# Side-chain swaps in a minibinder against a streptococcal ATP-binding cassette protein

This site posed a mixed chemical problem: a strand whose backbone could take hydrogen-bond partners, flanked by greasy side chains and scattered charges. A binder had to bury the nonpolar surface without stranding the polar groups. The target was an ATP-binding cassette domain-containing protein from Streptococcus dysgalactiae, possibly just one domain of it, and the binder had 63 residues.

Target sequence: MEILTLSHYQLEVGGNLLLSINQLHLHQGDKVFLIGDNGSGKTSFLQTLIGERRSYQGQLSLHSDVAYLLQLQAAQNQSGGEKVMASLKALFQKNASLLILDEPTNYLDLVAMEALERCLKQYPYPFVLVSHDQQFVSSVVNRCYVIRDGQLEEIDKDHF

Starting binder: MDDDDLVNVFFRIRSPDGKHVLHVKVVEKEDGVEVEMRPLDAPADEDWVRRVLRSILKLFGLL

A model of the two together, with the target as the first chain:
């Protein structure tokens, strides 16, 4: 079952074309790792999926509810980590048909990271994950996309 | 702890009849959450928006 379809999608930020995607299909069962350098448009792209950003052209068809965690700036104290964990619990309880986690492992201790890994391995719906922790990512994803030169390219999950 | 940088949680929720989409932004703070709701395509039914708000608050343990 298709969850997300993009066709002739073009993302503009500040009047500049940042990302072009001719065709993308995500299906039930897709556990996606999204890779890109800072400034490549990862977060802006994800924001168009949730409706936070509307600066794109082309077709975007999303056949399910979405839940999205974005950690913009974490508190520099213990309560910041507790808020991240509370947010993650809410997202997993919602059971949205697409889950997007944008750098969810920042400021998590080892116990919290192991709990998140278990939750993602058992999560019955597709997800998109952005993270710098490649060992964590490789244990939970089954598809990998990279943003390179303003284009989205699927690569082998064993070659990132 | 009077001010902190926050985790943002977003939901995109479609109405049961499929005609309306609601963007929900939840900003987690030290003492609670702030919830912002915005219809994306067309004005949404006020009763449905309230039901969504209640479900979000329950998810965060506030009801």
């Amino acid at each position: 079952m298709e969850i997300l379809t993009l066709s002739h999608y073009q993302l503009e930020v500040g009047g500049n074309l940042l990302l072009s995607i001719n065709q993308l299909h995500l299906h039930q069962g897709d556990k996606v790792f999204l890779i890109g350098d800072n400034g490549s448009g990862k977060t802006s792209f994800l924001q168009t999926l949730i409706g936070e950003r509307r600066s794109y052209q082309g077709q975007l068809s999303l056949h399910s509810d979405v839940a999205y965690l974005l950690q913009l700036q974490a508190a520099q104290n213990q309560s910041g980590g507790e808020k991240v964990m509370a947010s993650l619990k809410a997202l997993f309880q919602k059971n949205a048909s697409l889950l997007i986690l944008d750098e969810p492992t920042n400021y998590l201790d080892l116990v919290a990271m192991e709990a998140l890994e278990r939750c993602l391995k058992q999560y019955p719906y597709p997800f998109v994950l952005v993270s710098h922790d490649q060992q964590f990512v490789s244990s939970v994803v089954n598809r990998c996309y990279v943003i390179r030169d303003g284009q989205l390219e699927e690569i082998d999950k064993d070659h990132f | 702890m009077d001010d902190d940088d926050l985790v943002n949680v977003f939901f995109r929720i479609r109405s049961p009849d499929g005609k309306h989409v609601l963007h929900v932004k939840v900003v987690e703070k030290e003492d609670g959450v702030e919830v912002e709701m915005r219809p994306l395509d067309a004005p949404a039914d006020e009763d449905w928006v309230r039901r969504v708000l209640r479900s979000i608050l329950k998810l965060f343990g506030l009801l």

All structures and binding outcomes here came from computer prediction, and none was measured in a lab.

At the start, the binder's first strand paired with the target's Val66, Tyr68 and Leu70, while its helix lay against the target's Ala90, Gln93 and Lys94. Each variant was built on the running best and compared with it.

## Asparagine 8 to tryptophan, arginine 12 to lysine

Both swaps were in the binder's first strand. Asn8 paired backbones with the target's Leu70 and touched Leu72. Arg12 paired with the target's Val66 and lay against Ile50, Leu62 and Val66. This variant was predicted to come out far behind the running best. No reliable bound structure emerged. Tryptophan added bulk and lysine lacked arginine's flat guanidinium group, but their effects could not be separated.

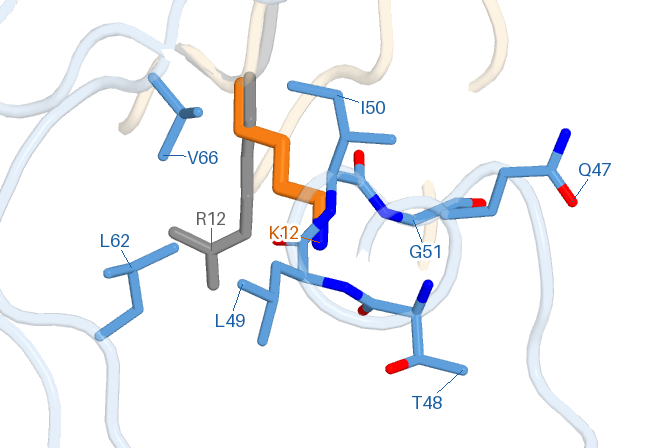
Arginine 12 to lysine near the target's Ile50, Leu62 and Val66, with the old side chain gray, the new one orange and target residues blue. Here and below, any dashes link polar atoms that lie close in one sampled model; the text counts only contacts that most of the models share.

## Valine 7 to threonine, valine 9 to alanine

On the same strand, Val7 rested on the target's Leu69, Lys83 and Val84, and Val9 on Leu91. With both swaps, the predicted result was a large loss of binding. The model could not place the binder with confidence. Adding a hydroxyl and trimming a side chain probably weakened this nonpolar patch, though either might have mattered more.

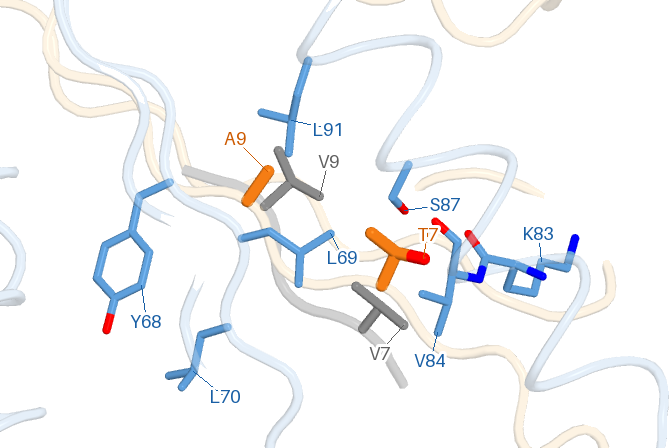
Valine 7 to threonine and valine 9 to alanine beside the target's Leu69, Lys83, Val84 and Leu91.

## Arginine 12 to asparagine

This time the binder's Arg12, which reached across the target's Ile50, Leu62 and Val66, was changed alone. Swapping in asparagine left a much weaker predicted binder, with no dependable docked position. A short, polar amide probably could not cover the surface that arginine's long side chain did.

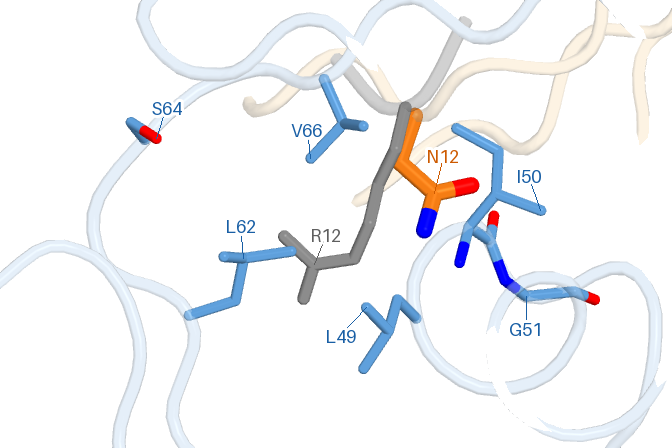
Arginine 12 to asparagine near the target's Ile50, Leu62 and Val66.

## Phenylalanine 11 to glutamate

The binder's Phe11, also in the first strand, nestled against the target's Ala67, Leu91 and Lys94. The model suggested that glutamate severely hindered recognition of the target, and it found no convincing complex. Despite the nearby lysine, this spot seemed to need nonpolar cover, and burying a carboxylate is costly.

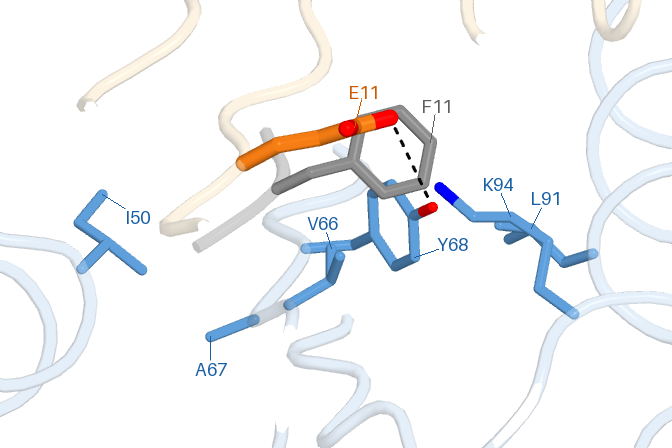
Phenylalanine 11 to glutamate among the target's Ala67, Leu91 and Lys94.

## Leucine 6 to isoleucine, arginine 14 to tyrosine

At opposite ends of that strand, Leu6 grazed the target's Leu72 and Gln73, and Arg14 made a backbone hydrogen bond to the target's Asp65. The pair was predicted to fall far behind the running best. The binding mode became uncertain, and the modest original contacts did not explain so large a drop.

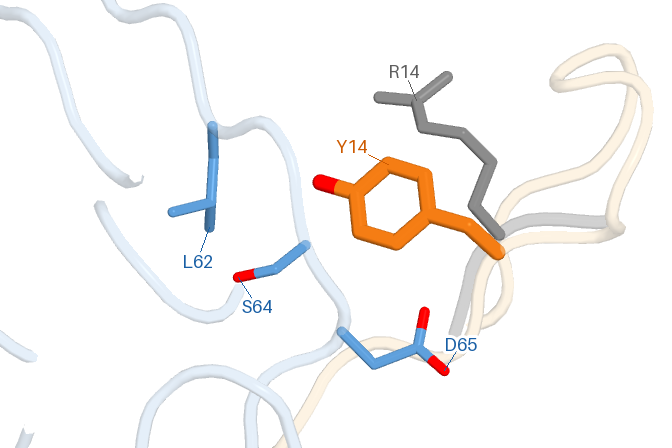
Arginine 14 to tyrosine near the target's Ser64 and Asp65.

## Aspartate 3 to proline, asparagine 8 to isoleucine

The binder's Asp3 sat in a loop without lasting target contact, while Asn8 paired with the target's Leu70 and touched Leu72. Taking on both swaps brought a predicted improvement in binding, and this became the running best. Pro3 also stayed clear, and Ile8 kept asparagine's contacts. Isoleucine's branched, strand-favoring side chain may have suited the neighboring leucine, but proline could also have helped by stiffening the loop.

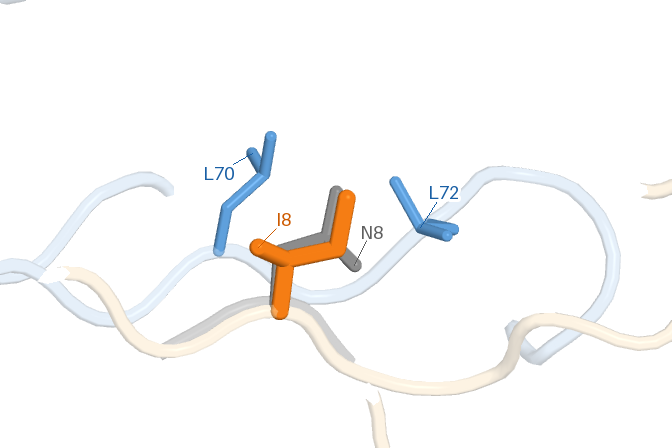
Asparagine 8 to isoleucine beside the target's Leu70 and Leu72.

## Aspartate 45 to serine

Asp45 lay in a binder loop with no persistent contact with the target. Swapping in serine gave a stronger predicted binder, and the change was carried forward. Ser45 made no steady contact either, although the binder's Leu6 now touched the target's Ala74. Any benefit was presumably indirect, since the local contacts offered no explanation.

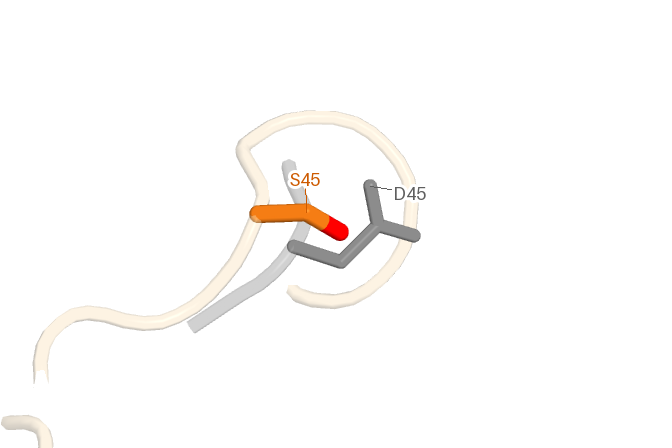
Aspartate 45 to serine, with no target residue close enough to draw.

## Serine 55 to glutamate

Ser55, in the binder's helix, had no regular partner on the target. The model suggested that glutamate left recognition about the same, so the running best stood. Glu55 found no steady partner in this variant, which fit the unchanged outcome.

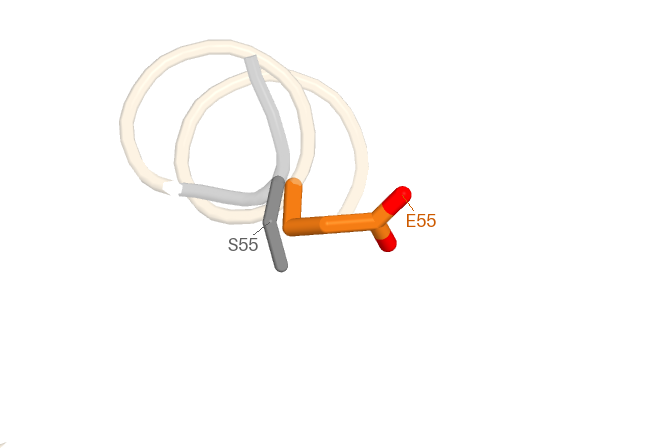
Serine 55 to glutamate, with no target residue within drawing range.

## Glutamate 28 to serine, leucine 40 to lysine

Glu28, in the binder's second strand, hydrogen-bonded to the target's Ser87. The binder's loop residue Leu40 brushed the target's Gly51 and Arg54. This variant was predicted to land far behind the running best, and no trustworthy complex formed. Serine may have been too small, or lysine may have been repelled by Arg54; neither was tested alone.

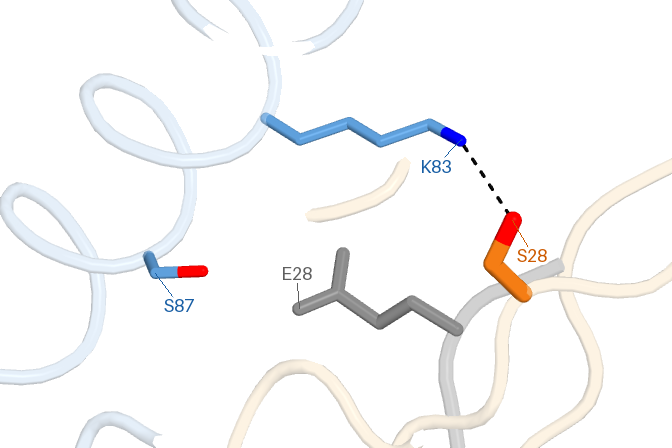
Glutamate 28 to serine near the target's Lys83 and Ser87.

## Isoleucine 8 to leucine, phenylalanine 60 to leucine

The binder's Ile8 paired with the target's Leu70 and touched Leu72, while Phe60, in the binder's helix, only skimmed the target's Ser87. With both swaps, the predicted result was a loss of binding. The binder sat differently: Leu8 paired with the target's Gln73 and leaned on Val84, while Leu60 still skimmed Ser87. Leucine's weaker strand preference might have let the pairing slip, though the helix swap could have contributed.

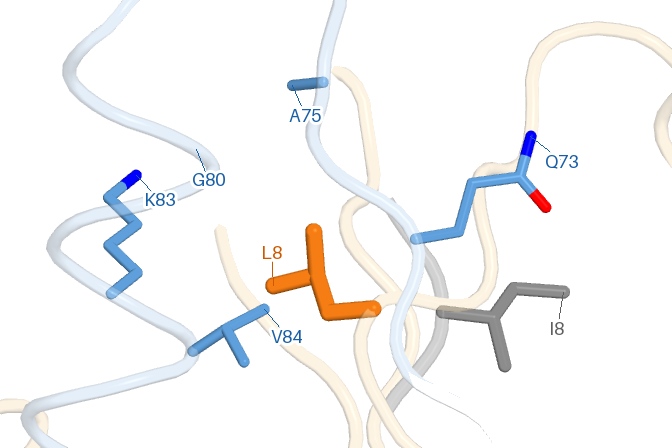
Isoleucine 8 to leucine with the target's Gln73, Lys83 and Val84.

## Glutamate 28 to valine

Here the binder's Glu28, hydrogen-bonded to the target's Ser87, was changed alone. Swapping in valine left a stronger predicted binder, which became the running best. Val28 only lightly touched the target's Lys83 and Ser87. The binder's Asp5 gained a backbone hydrogen bond to the target's Gln73, and its Leu6 and Leu59 met Gly80 and Gln93, respectively. Leu6 left the target's Ala74, and Val9 and Phe11 left its Leu91. The glutamate's hydrogen bond was evidently dispensable, and valine perhaps steadied the strand and let the binder settle differently.

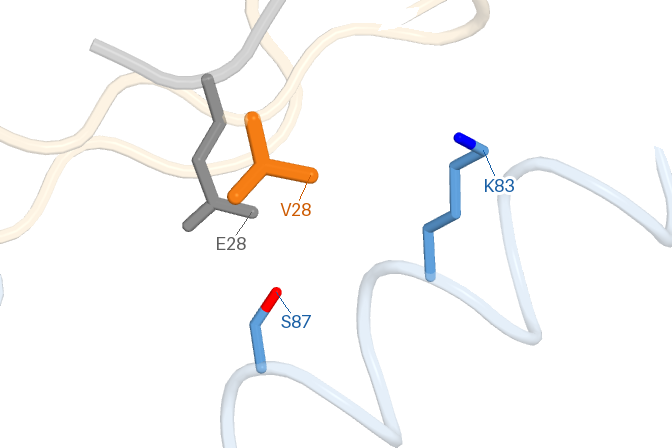
Glutamate 28 to valine beside the target's Lys83 and Ser87.

## Valine 28 to aspartate

The binder's new Val28 made only glancing contact with the target's Lys83 and Ser87. The model suggested that aspartate hindered recognition, so valine stayed. Asp28 did form a salt bridge with Lys83, and packing against the target's Leu91 returned, but the binder's Asp5 lost its bond to Gln73. The ion pair may not have repaid the cost of desolvating an acid and placing a poor strand former here.

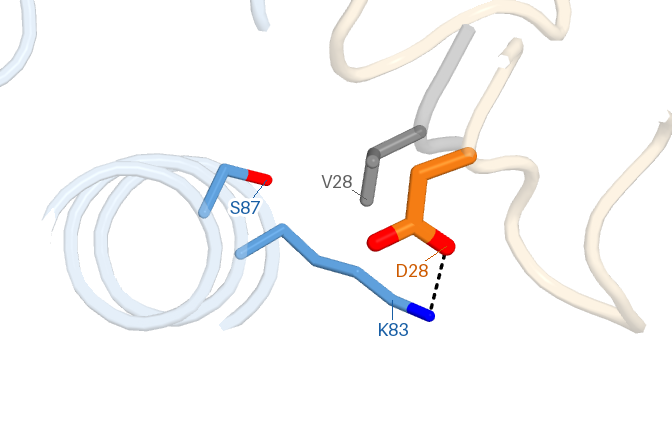
Valine 28 to aspartate beside the target's Lys83 and Ser87.

## Arginine 12 to glutamate, isoleucine 13 to tyrosine

The binder's Arg12 covered the target's Ile50, Leu62 and Val66, and neighboring Ile13 touched the target's Asp65 and Lys94. This variant was predicted to finish far behind the running best. Both new side chains made only faint contact, and backbone pairing with the target's Val66, Tyr68 and Leu70 disappeared. Glutamate probably could not replace arginine's packing, but tyrosine's share of the damage was unknown.

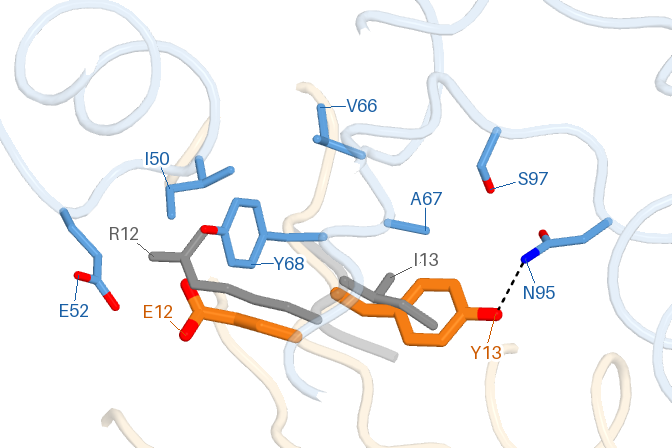
Arginine 12 to glutamate and isoleucine 13 to tyrosine near the target's Ile50, Val66 and Ala67.

## Arginine 12 to phenylalanine

This swap put an aromatic ring where the binder's Arg12 lay over the target's Ile50, Leu62 and Val66. The predicted result was a large loss of binding, with no credible placement on the target. Hydrophobicity alone was apparently not enough. Taken together, the variants at this position suggested a need for arginine's combination of reach, flexibility and a hydrogen-bonding tip.

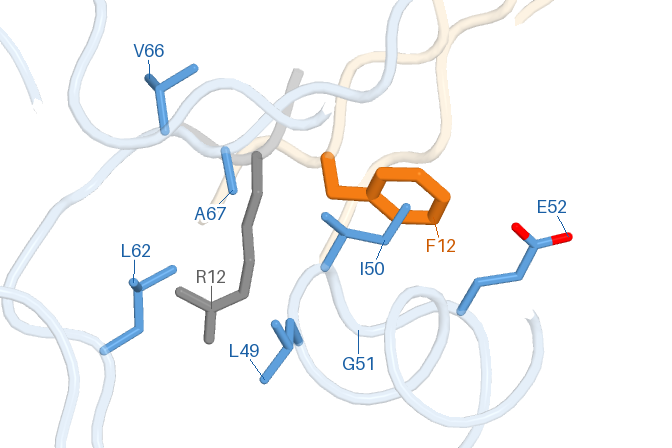
Arginine 12 to phenylalanine near the target's Ile50, Leu62 and Val66.

## Leucine 6 to phenylalanine

By now the binder's Leu6 paired backbones with the target's Gln73 and tucked against Ala75, Gly80, Lys83 and Val84. Swapping in phenylalanine left a weaker predicted binder. Phe6 paired with the target's Leu72 and Gln73 but packed only on Lys83, and the binder's Asp5 lost its bond to Gln73. The ring probably fit this hollow less well than leucine, whose shape isoleucine also would not have matched.

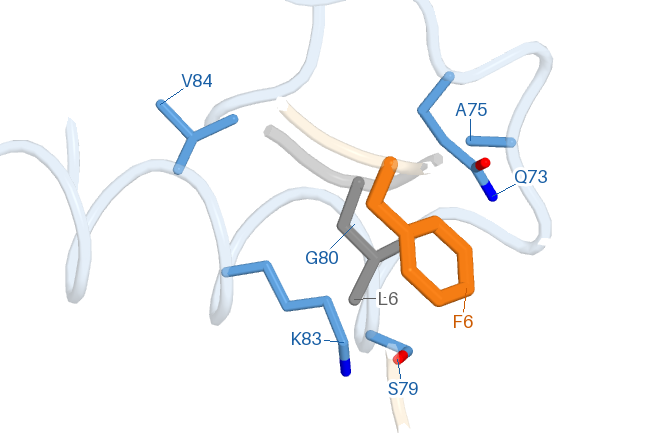
Leucine 6 to phenylalanine near the target's Ala75, Gly80, Lys83 and Val84.

## Phenylalanine 10 to methionine, leucine 59 to glutamate

The binder's Phe10 paired with the target's Tyr68 and packed against Ile50, Glu52, Tyr68 and Leu70. Its helix residue Leu59 rested on the target's Ala90, Gln93 and Lys94. The model suggested that the pair made little difference to recognition, and neither swap was kept. Met10 preserved the ring's contacts, Glu59 merely grazed Ala90, and the binder's Met1 reached the target's Tyr107. Both positions seemed tolerant, although opposing effects could have canceled.

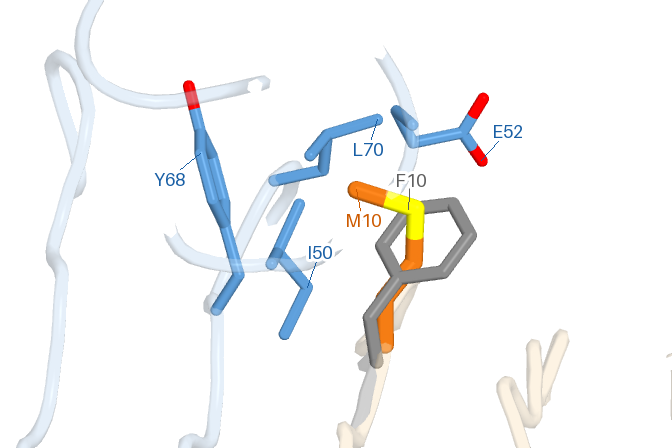
Phenylalanine 10 to methionine among the target's Ile50, Glu52, Tyr68 and Leu70.

## Histidine 23 to leucine, serine 55 to glutamate

His23, in the binder's second strand, touched the target's Gly51 and hydrogen-bonded to Glu52, while the binder's Ser55 still lacked a steady partner. This variant was predicted to come out ahead of the running best, and both swaps were kept. Leu23 packed on Glu52 without a hydrogen bond, and Glu55 now formed a salt bridge with the target's Lys94. The binder's Glu30 also met the target's Gln76, while Ile13 left Asp65. Since Glu55 alone had changed little in an earlier background, the gain may have come from leucine or from the combination.

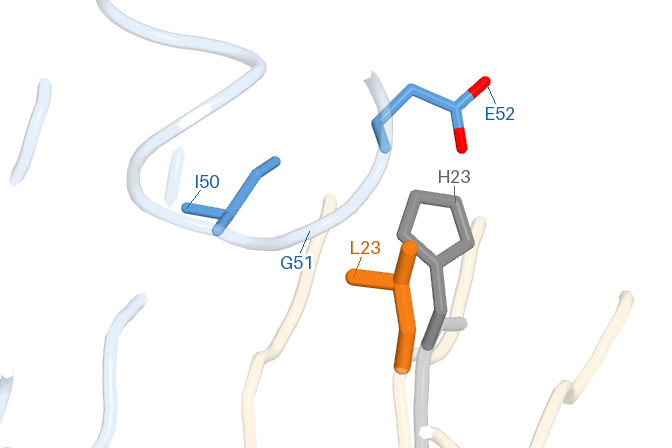
Histidine 23 to leucine near the target's Ile50, Gly51 and Glu52.

## What this target wanted from a binder

That last variant was the overall best, carrying Pro3, Ile8, Leu23, Val28, Ser45 and Glu55. It was predicted to bind far better than the starting design, with a confidently modeled interface.

Final binder: MDPDDLVIVFFRIRSPDGKHVLLVKVVVKEDGVEVEMRPLDAPASEDWVRRVLREILKLFGLL

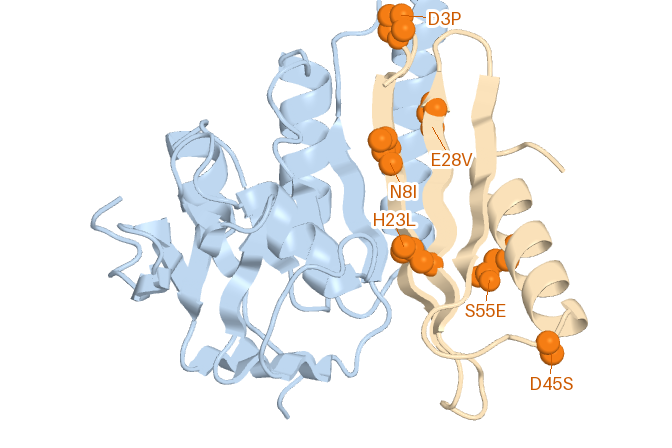
The whole final complex, with the target pale blue, the binder pale orange and side chains that differ from the start as orange spheres.

The predictions favored an interface carried by the binder's first strand, with positions 8, 10 and 12 pairing along the target's Leu70, Tyr68 and Val66. The clearest side-chain preferences were arginine at 12, covering the target's Ile50, Leu62 and Val66; phenylalanine at 11, against its Ala67 and Lys94; and leucine at 6, beside its Gly80 and Val84. Paired swaps gave weaker support for branched nonpolar residues at 7, 8 and 9, and for either phenylalanine or methionine at 10.

Around that strand, the predictions favored valine over an acid at binder position 28, serine at 45, and leucine at 23 together with glutamate at 55. They argued against replacing Arg12, putting an acid at 11 or a ring at 6, and disturbing the backbone pairing. An added salt bridge did not by itself guarantee better predicted binding.